Student: The target is an AlpA family phage regulatory protein from Enterobacterales, with this sequence: MSTIDIYNDKFVSMQFITELTGLSDKWFYKLAQEGKFPKPVKFGRSSRWIEREVKEWLEARINDSRA

The starting antibody Fv is: VH: QVQLVESGGGVVQPGRSLRLSCAASGFKDPVFSEHWVRQAPGKGLEWVAIIIIVEDEEYYADSVKGRFTISRDNSKNTLHLQMNSLRAEDTAIYYCARVQSDDSSSSSPKLYYVWGQGTTVTVSS VL: QSVLTQPPSVSEAPRQRVTISCSGSSSNIGSSSVNWYQQFPGKAPKLLIYYSDQRPSGVSDRFSGSKSGTSASLAISGLQSEDEAYYYCAARDDELDRYVFGGGTKLTVL

Predicted structure:
């Protein structure tokens, strides 16, 4: 479980994630609902993700698919 | 500093094949997706193909499906486009492109689009 | 035929403001962000706007973007002769599972 560094961690939107990866928001929301993607941080009604956790997750998935 | 450099373009007859390469350098993050985009003389931009590294998925424009194959050599950090059964309408400048994040400045990360300079493919008899 | 519709050309006098429209559908602009690209002849496209209204580093605040419903708009204020270029909108289309582009708009500074 990652520890949030509130002074150094940055937050990204789902739109940032989909544009970075080319995958649809529906794909990520389904994985999040299944507990298979980093949990968001709620800012009122909006969700944000910790950029570091997202990138670590993506890198791990790439590495696993290559193994 | 980040850079994408395309190569492999040339003049070929219809029905022949070409293989384009896009060499990437200076990137700190791994690649998550890469694109080929082309522009025929005097025309607009046309998306050609994407490789989505996270899911090992490839998608193609209908105009090239079945003839073109996008692939990536991760050990050489090189993107490829294998173009078979070339037609006159494939004549274009071919660009590779990568969406990248830039975390170096303010509190919010920004997406950074990197494009190569292009490689020209001419298909003529 | 482009999936996103842009006017073929727009023109305006120096130092004035111009807008370039981009029309799409619920499967693209209506559900995804819009990017805008600037392209000079013989050059690679340059990202001007992403996420419909965000500017990357190095892009002048004379460029701004907006999105409403299934349409998007690029505004350029304080027009300069150096702004003469082609401008393309792009978005992800969730039904086609790919990025789609507008046909491009040629901006002329009178």
């Amino acid at each position: 479980m990652s520890t949030i560094d509130i002074y150094n961690d940055k937050f990204v939107s789902m739109q940032f994630i989909t544009e970075l990866t080319g995958l649809s928001d529906k794909w990520f929301y389904k994985l999040a609902q299944e507990g298979k993607f980093p949990k968001p941080v709620k800012f009122g009604r909006s969700s944000r993700w910790i950029e570091r956790e997202v990138k670590e997750w993506l890198e791990a998935r790439i590495n696993d698919s290559r193994a | 500093q980040v850079q994408l450099v395309e190569s492999g373009g040339g003049v070929v007859q219809p029905g022949r094949s070409l293989r384009l390469s896009c060499a990437a350098s200076g990137f700190k993050d791994p690649v998550f997706s890469e694109h080929w985009v082309r522009q025929a003389p005097g025309k607009g931009l046309e998306w050609v193909a994407i490789i989505i590294i996270v899911e090992d998925e490839e998608y193609y424009a209908d105009s090239v499906k079945g003839r073109f194959t996008i692939s990536r050599d991760n050990s050489k950090n090189t993107l490829h486009l294998q173009m078979n059964s070339l037609r006159a309408e494939d004549t274009a400048i071919y660009y590779c492109a990568r969406v990248q994040s830039d975390d170096s400045s303010s509190s919010s990360p920004k997406l950074y689009y990197v494009w190569g300079q292009g490689t020209t493919v001419t298909v003529s008899s | 035929q482009s999936v996103l519709t842009q006017p073929p050309s727009v023109s305006e006098a120096p130092r004035q403001r111009v807008t370039i429209s981009c029309s799409g559908s619920s499967s693209n602009i209506g559900s995804s962000s819009v990017n805008w690209y600037q392209q000079f002849p013989g050059k690679a496209p340059k990202l001007l706007i992403y996420y419909s209204d965000q500017r990357p580093s190095g892009v002048s605040d004379r460029f701004s973007g907006s999105k409403s419903g299934t349409s998007a708009s690029l505004a350029i204020s304080g027009l300069q002769s150096e702004d003469e270029a082609y401008y393309y909108c792009a978005a992800r289309d969730d039904e086609l599972d790919r990025y789609v582009f507008g046909g491009g708009t040629k901006l002329t500074v009178l």

Where does it sit?

Tutor: Every structure and outcome here is a computed prediction, with no experimental check. The Fv covers the target's K10 to W27 stretch and a helical face from E51 to R66. The site mixes hydrophobic residues, such as F16, L20, L23, L58 and I62, with charged ones, such as E19, K55 and R61. H: and L: mark the antibody's heavy and light chains, each numbered sequentially, and unprefixed residues are the target's.

Student: What does H:D29E, in CDR-H1, do?

Tutor: Predicted affinity increases, making this the incumbent, the design that further changes build on. Both acids form a salt bridge with K55, but the longer glutamate may reach it more comfortably. A like-charge encounter between L:D94 and D25 also disappears.

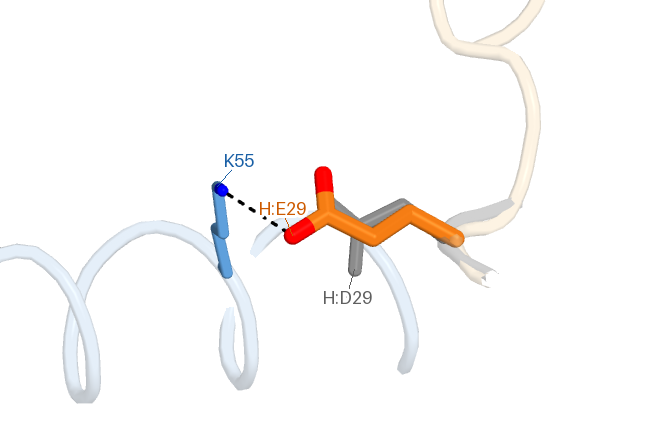
H:D29E beside target K55, with the old side chain gray, the new one orange and target residues blue. In every panel, a dashed line is a polar contact in that particular model; some don't hold up in repeat predictions, and the text doesn't count them.

Student: And H:P109I, in CDR-H3?

Tutor: It ranks far worse and is dropped. The proline nestles against K10, V12, F16 and E51, whereas the variant cannot be placed reliably on the target. Isoleucine is hydrophobic too, so the likely loss is proline's compact ring and its restraint on the loop backbone.

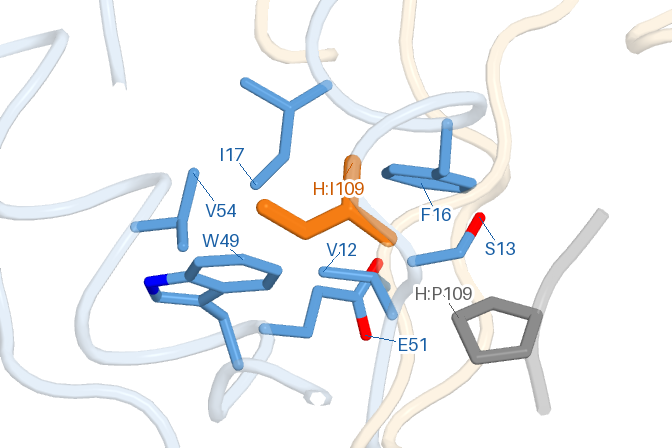
H:P109I overlaid on the earlier pose, near target V12, F16 and E51.

Student: What about H:I50F, H:D103V and L:Y51H together?

Tutor: They are predicted to be very damaging, so the incumbent stays. In it, H:I50 grazes G22, H:D103 makes a backbone hydrogen bond with K10, and L:Y51 rests against Q15. The variant has no dependable binding arrangement, and the blame cannot be divided.

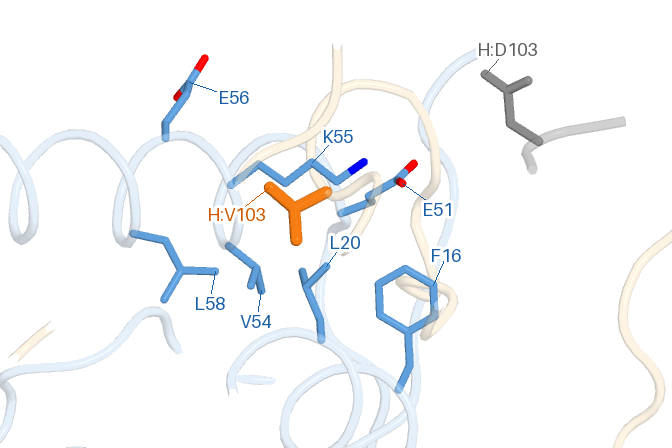
H:D103V overlaid on the earlier pose, near target F16, E51 and K55.

Student: How do H:E55K, H:S107L and H:Y113I fare?

Tutor: This variant ranks lower and is set aside. H:K55 still lies against L23 and W27, but the salt bridge to R61 is gone, and a positive charge near that arginine may be unwelcome. H:I113 gives up the tyrosine's hydrogen bond and packing with E19. H:L107 keeps the serine's backbone hydrogen bond to F11, so the other two are likelier culprits.

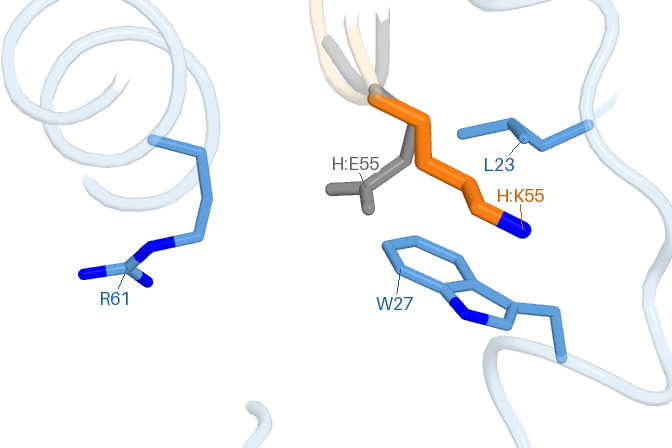
H:E55K with target L23, W27 and R61.

Student: What happens with H:S33G, in CDR-H1?

Tutor: Predicted affinity decreases, so serine stays. It hydrogen-bonds to the backbone of L20, while glycine only brushes that residue. Removing the side chain probably leaves a gap and may loosen the loop.

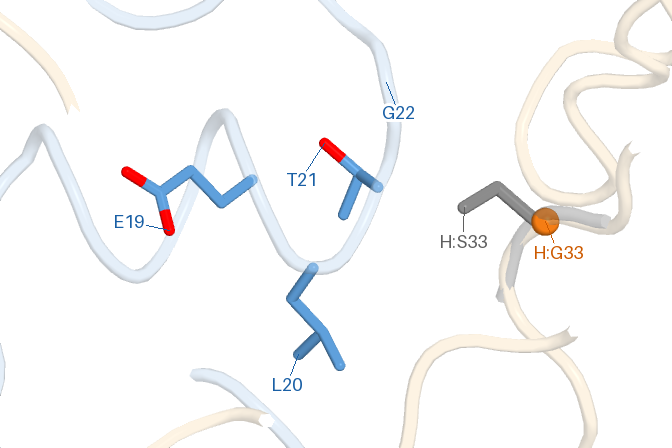
H:S33G with target E19, L20, T21 and G22.

Student: And H:S101H, H:D103Y and H:K110I, all in CDR-H3?

Tutor: The trio ranks far lower and is discarded. H:S101 hydrogen-bonds to K55, H:D103 bonds to K10 through backbone, and H:K110 skims F16. Two new rings might crowd the loop, but the variant's placement is too uncertain to tell.

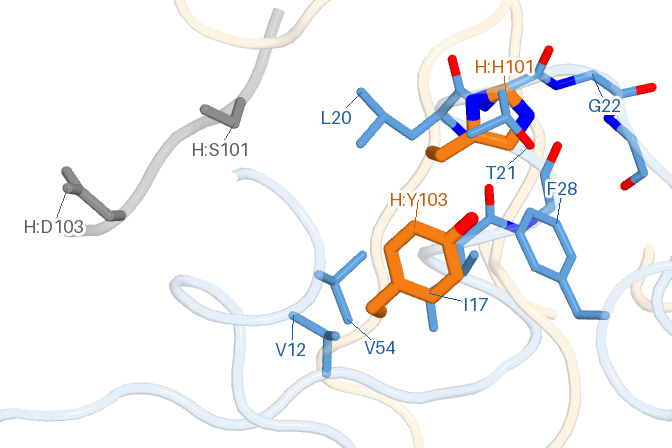
H:D103Y and H:S101H overlaid on the earlier pose, near target V12, L20 and L23.

Student: What comes of H:F32L, H:S105R and H:Y113L?

Tutor: The set is predicted to be very harmful, and none is kept. H:F32 spans L20, T21, L58 and I62, bridging both parts of the site, and leucine may fill that space poorly. H:S105's backbone bond to K10 and H:Y113's bond to E19 are also at stake. With no trustworthy pose, the cause stays open.

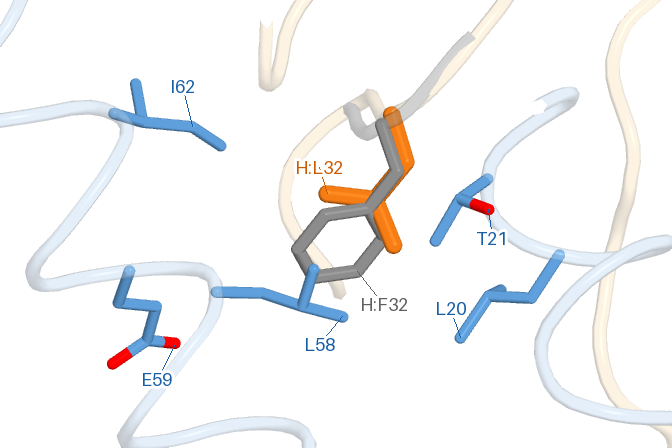
H:F32L with target L20, T21, L58, E59 and I62.

Student: How about H:V54Y, H:S106P and H:Y113V?

Tutor: Predicted affinity decreases sharply, and the incumbent holds. H:V54, in CDR-H2, fits among L23, L58, R61 and I62, where tyrosine may be too large. Proline could bend CDR-H3 where H:S106 grazes K10, and valine lacks H:Y113's hydroxyl for E19. These are only suspicions, since the variant finds no convincing position.

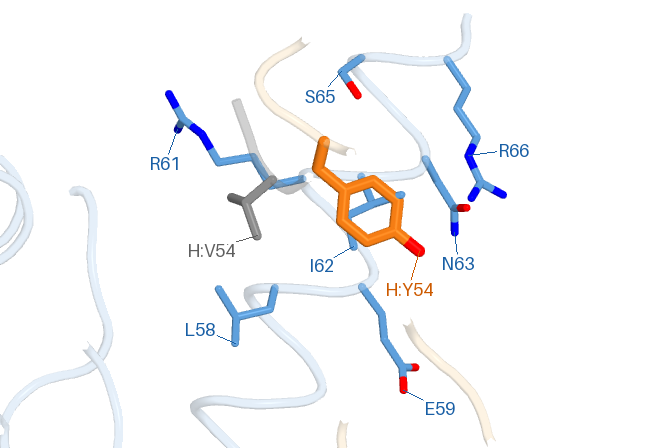
H:V54Y overlaid on the earlier pose, near target L58, R61 and I62.

Student: What does H:V99P do in CDR-H3?

Tutor: It is predicted to be tolerated, with about the same rank, and is not adopted in this round. Proline packs against L20 as valine does. Elsewhere, gains such as hydrogen bonds from H:S101 to E51 and L:S33 to Q15 may offset lost packing of H:P109 against E51 and framework H:N74 against R66.

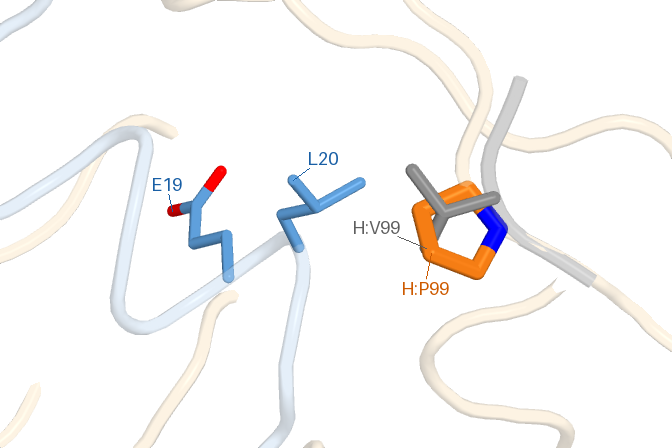
H:V99P with target E19 and L20.

Student: And H:S105G, in the same loop?

Tutor: It is predicted to be harmless but no help, so serine remains. The backbone hydrogen bond to K10 vanishes and glycine makes no lasting contact, suggesting that this bond contributes little.

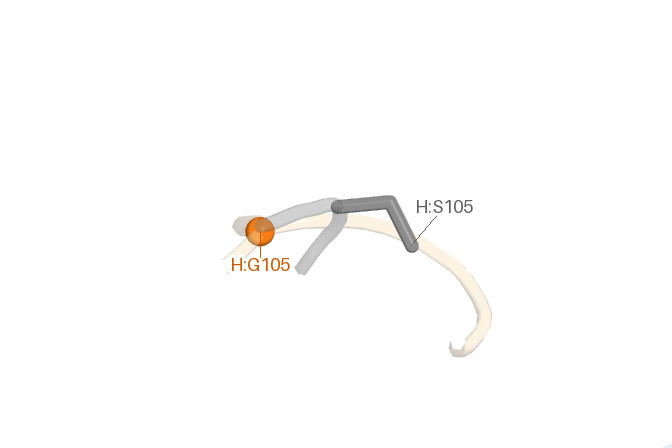
H:S105G, with no target residue close enough to be drawn.

Student: What about H:I53L, H:E55I and H:S101T?

Tutor: The combination ranks better and becomes the incumbent. H:L53 keeps the contact with I62. H:I55 gives up the R61 salt bridge but still packs against L23 and W27, which suit a hydrophobic partner. H:T101 retains the hydrogen bond to K55 and adds packing against F16 and K55, plausibly through its extra methyl group. H:V54 also gains contact with T21 and W27. No single change can claim the credit, but the R61 bridge appears dispensable.

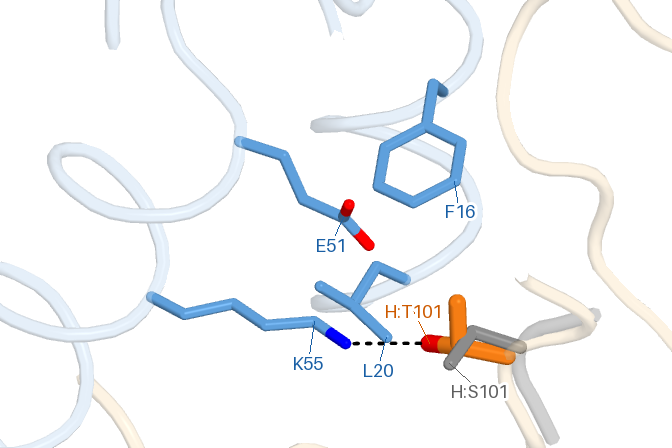
H:S101T with target F16, L20, E51 and K55.

Student: How do H:V99P, H:K110E and H:L111I fare together?

Tutor: They are predicted to be advantageous, and all three pass into the incumbent. Their own contacts don't explain why: position 99 still meets L20, 110 skims F16, and 111 lies against F16, E19 and L20. CDR-H1 may settle closer, as H:F32 gains E59 and H:S33 gains T21. H:V99P alone is neutral in an earlier background, so it cannot simply take the credit.

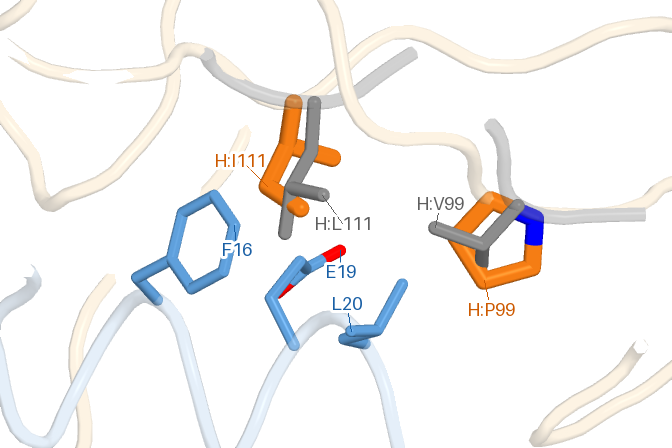
H:L111I and H:V99P with target F16, E19 and L20.

Student: And H:I52V, H:D103H and L:Y99H?

Tutor: Predicted affinity is about unchanged, so the incumbent stays. The shorter H:V52 keeps L23 but loses G22. H:H103 replaces a like-charge encounter with E51 by a hydrogen bond and packing, though the backbone bonds from positions 103 and 105 to K10 go. L:H99 grazes only E19, where tyrosine also grazes T18. Gains and losses may cancel.

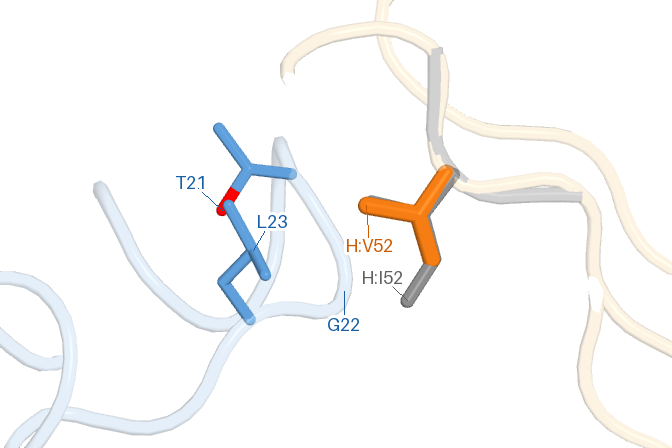
H:I52V with target T21, G22 and L23.

Student: What happens with H:S33L, L:S33P and L:N35D?

Tutor: The variant ranks about level and is not carried forward. H:L33 trades the hydrogen bond to L20 for packing against L20, T21 and G22. Set beside the glycine result, this suggests that filling the space may matter more than that bond. L:P33 loses a faint touch on Q15, and L:D35 brings a negative charge near E19, which could mask a gain.

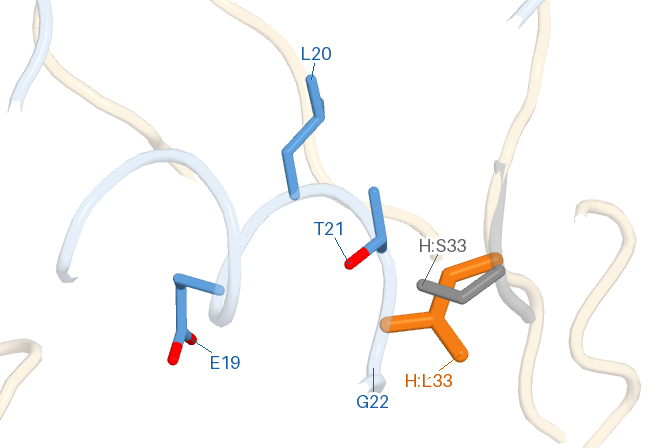
H:S33L with target E19, L20, T21 and G22.

Student: What about H:L53W, in CDR-H2?

Tutor: It ranks worse, so leucine stays. Tryptophan keeps I62 and reaches R66, and H:N74 gains a hydrogen bond to R66. These added contacts don't account for the decline, though the bulky ring may fit awkwardly.

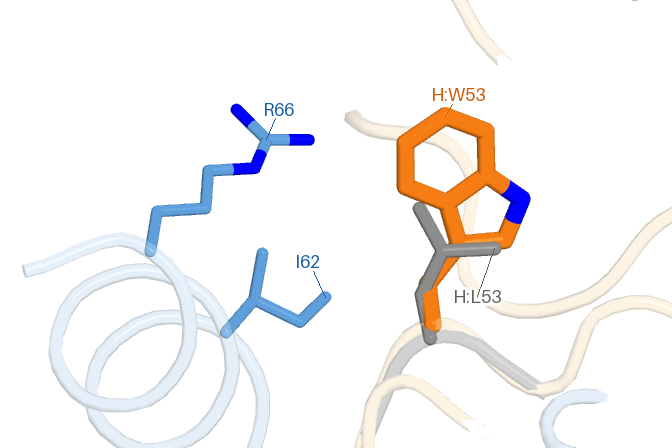
H:L53W with target I62 and R66.

Student: And H:D56N, also in CDR-H2?

Tutor: Its rank hardly moves, and the incumbent is retained. Aspartate has no stable target contact and asparagine only brushes S65, so charge seems to matter little at this edge.

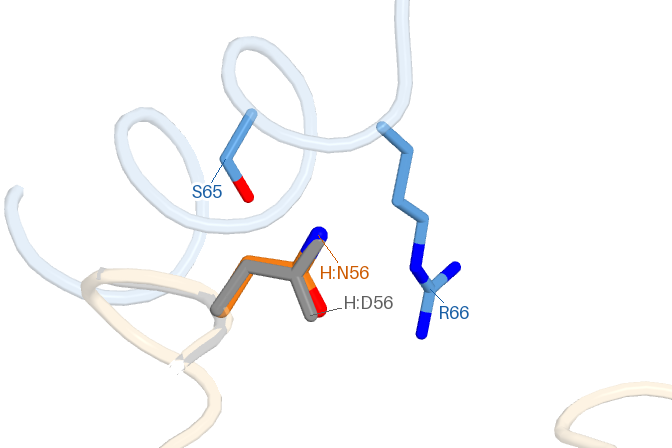
H:D56N with target S65 and R66.

Student: Which design leads overall?

Tutor: The one carrying H:D29E, H:I53L, H:E55I, H:V99P, H:S101T, H:K110E and H:L111I. It ranks far better than the start, and its interface is predicted with confidence. Its sequence is: VH: QVQLVESGGGVVQPGRSLRLSCAASGFKEPVFSEHWVRQAPGKGLEWVAIIILVIDEEYYADSVKGRFTISRDNSKNTLHLQMNSLRAEDTAIYYCARPQTDDSSSSSPEIYYVWGQGTTVTVSS VL: QSVLTQPPSVSEAPRQRVTISCSGSSSNIGSSSVNWYQQFPGKAPKLLIYYSDQRPSGVSDRFSGSKSGTSASLAISGLQSEDEAYYYCAARDDELDRYVFGGGTKLTVL

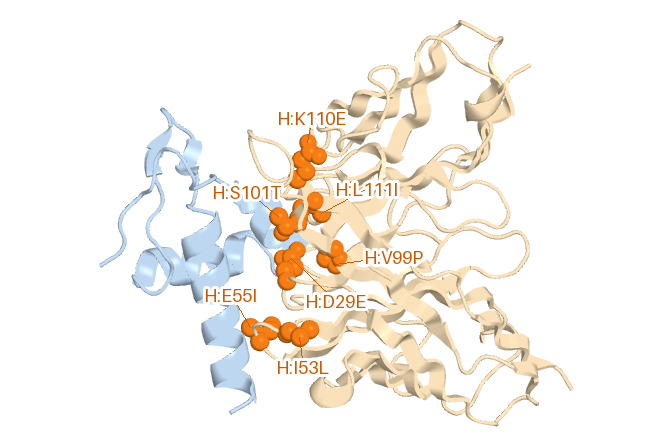
The final complex, with the target pale blue, the binder pale orange and side chains that differ from the start as orange spheres.

Student: So what does this target want from a binder?

Tutor: The predictions favor a hydrophobic core, mostly from the heavy chain. Aromatic H:F32 bridges L20 and T21 to L58 and I62. Aliphatic side chains at H:52 to H:55 cover L23, W27, L58 and I62, while H:P99, H:P109 and H:I111 cover the patch around F16 and L20. Around that core, they favor glutamate at H:29 and a small hydroxyl side chain at H:101, both meeting K55, and a space-filling side chain at H:33. H:Y113 at E19 looks worth keeping, though it is never changed alone.

The single changes argue against isoleucine for H:P109, glycine at H:33 and tryptophan at H:53. Less certainly, the combined ones warn against bulk at H:54, a smaller side chain at H:32 and positive charge near R61. H:56 and H:105 appear more forgiving, and extra contacts alone do not ensure higher predicted affinity.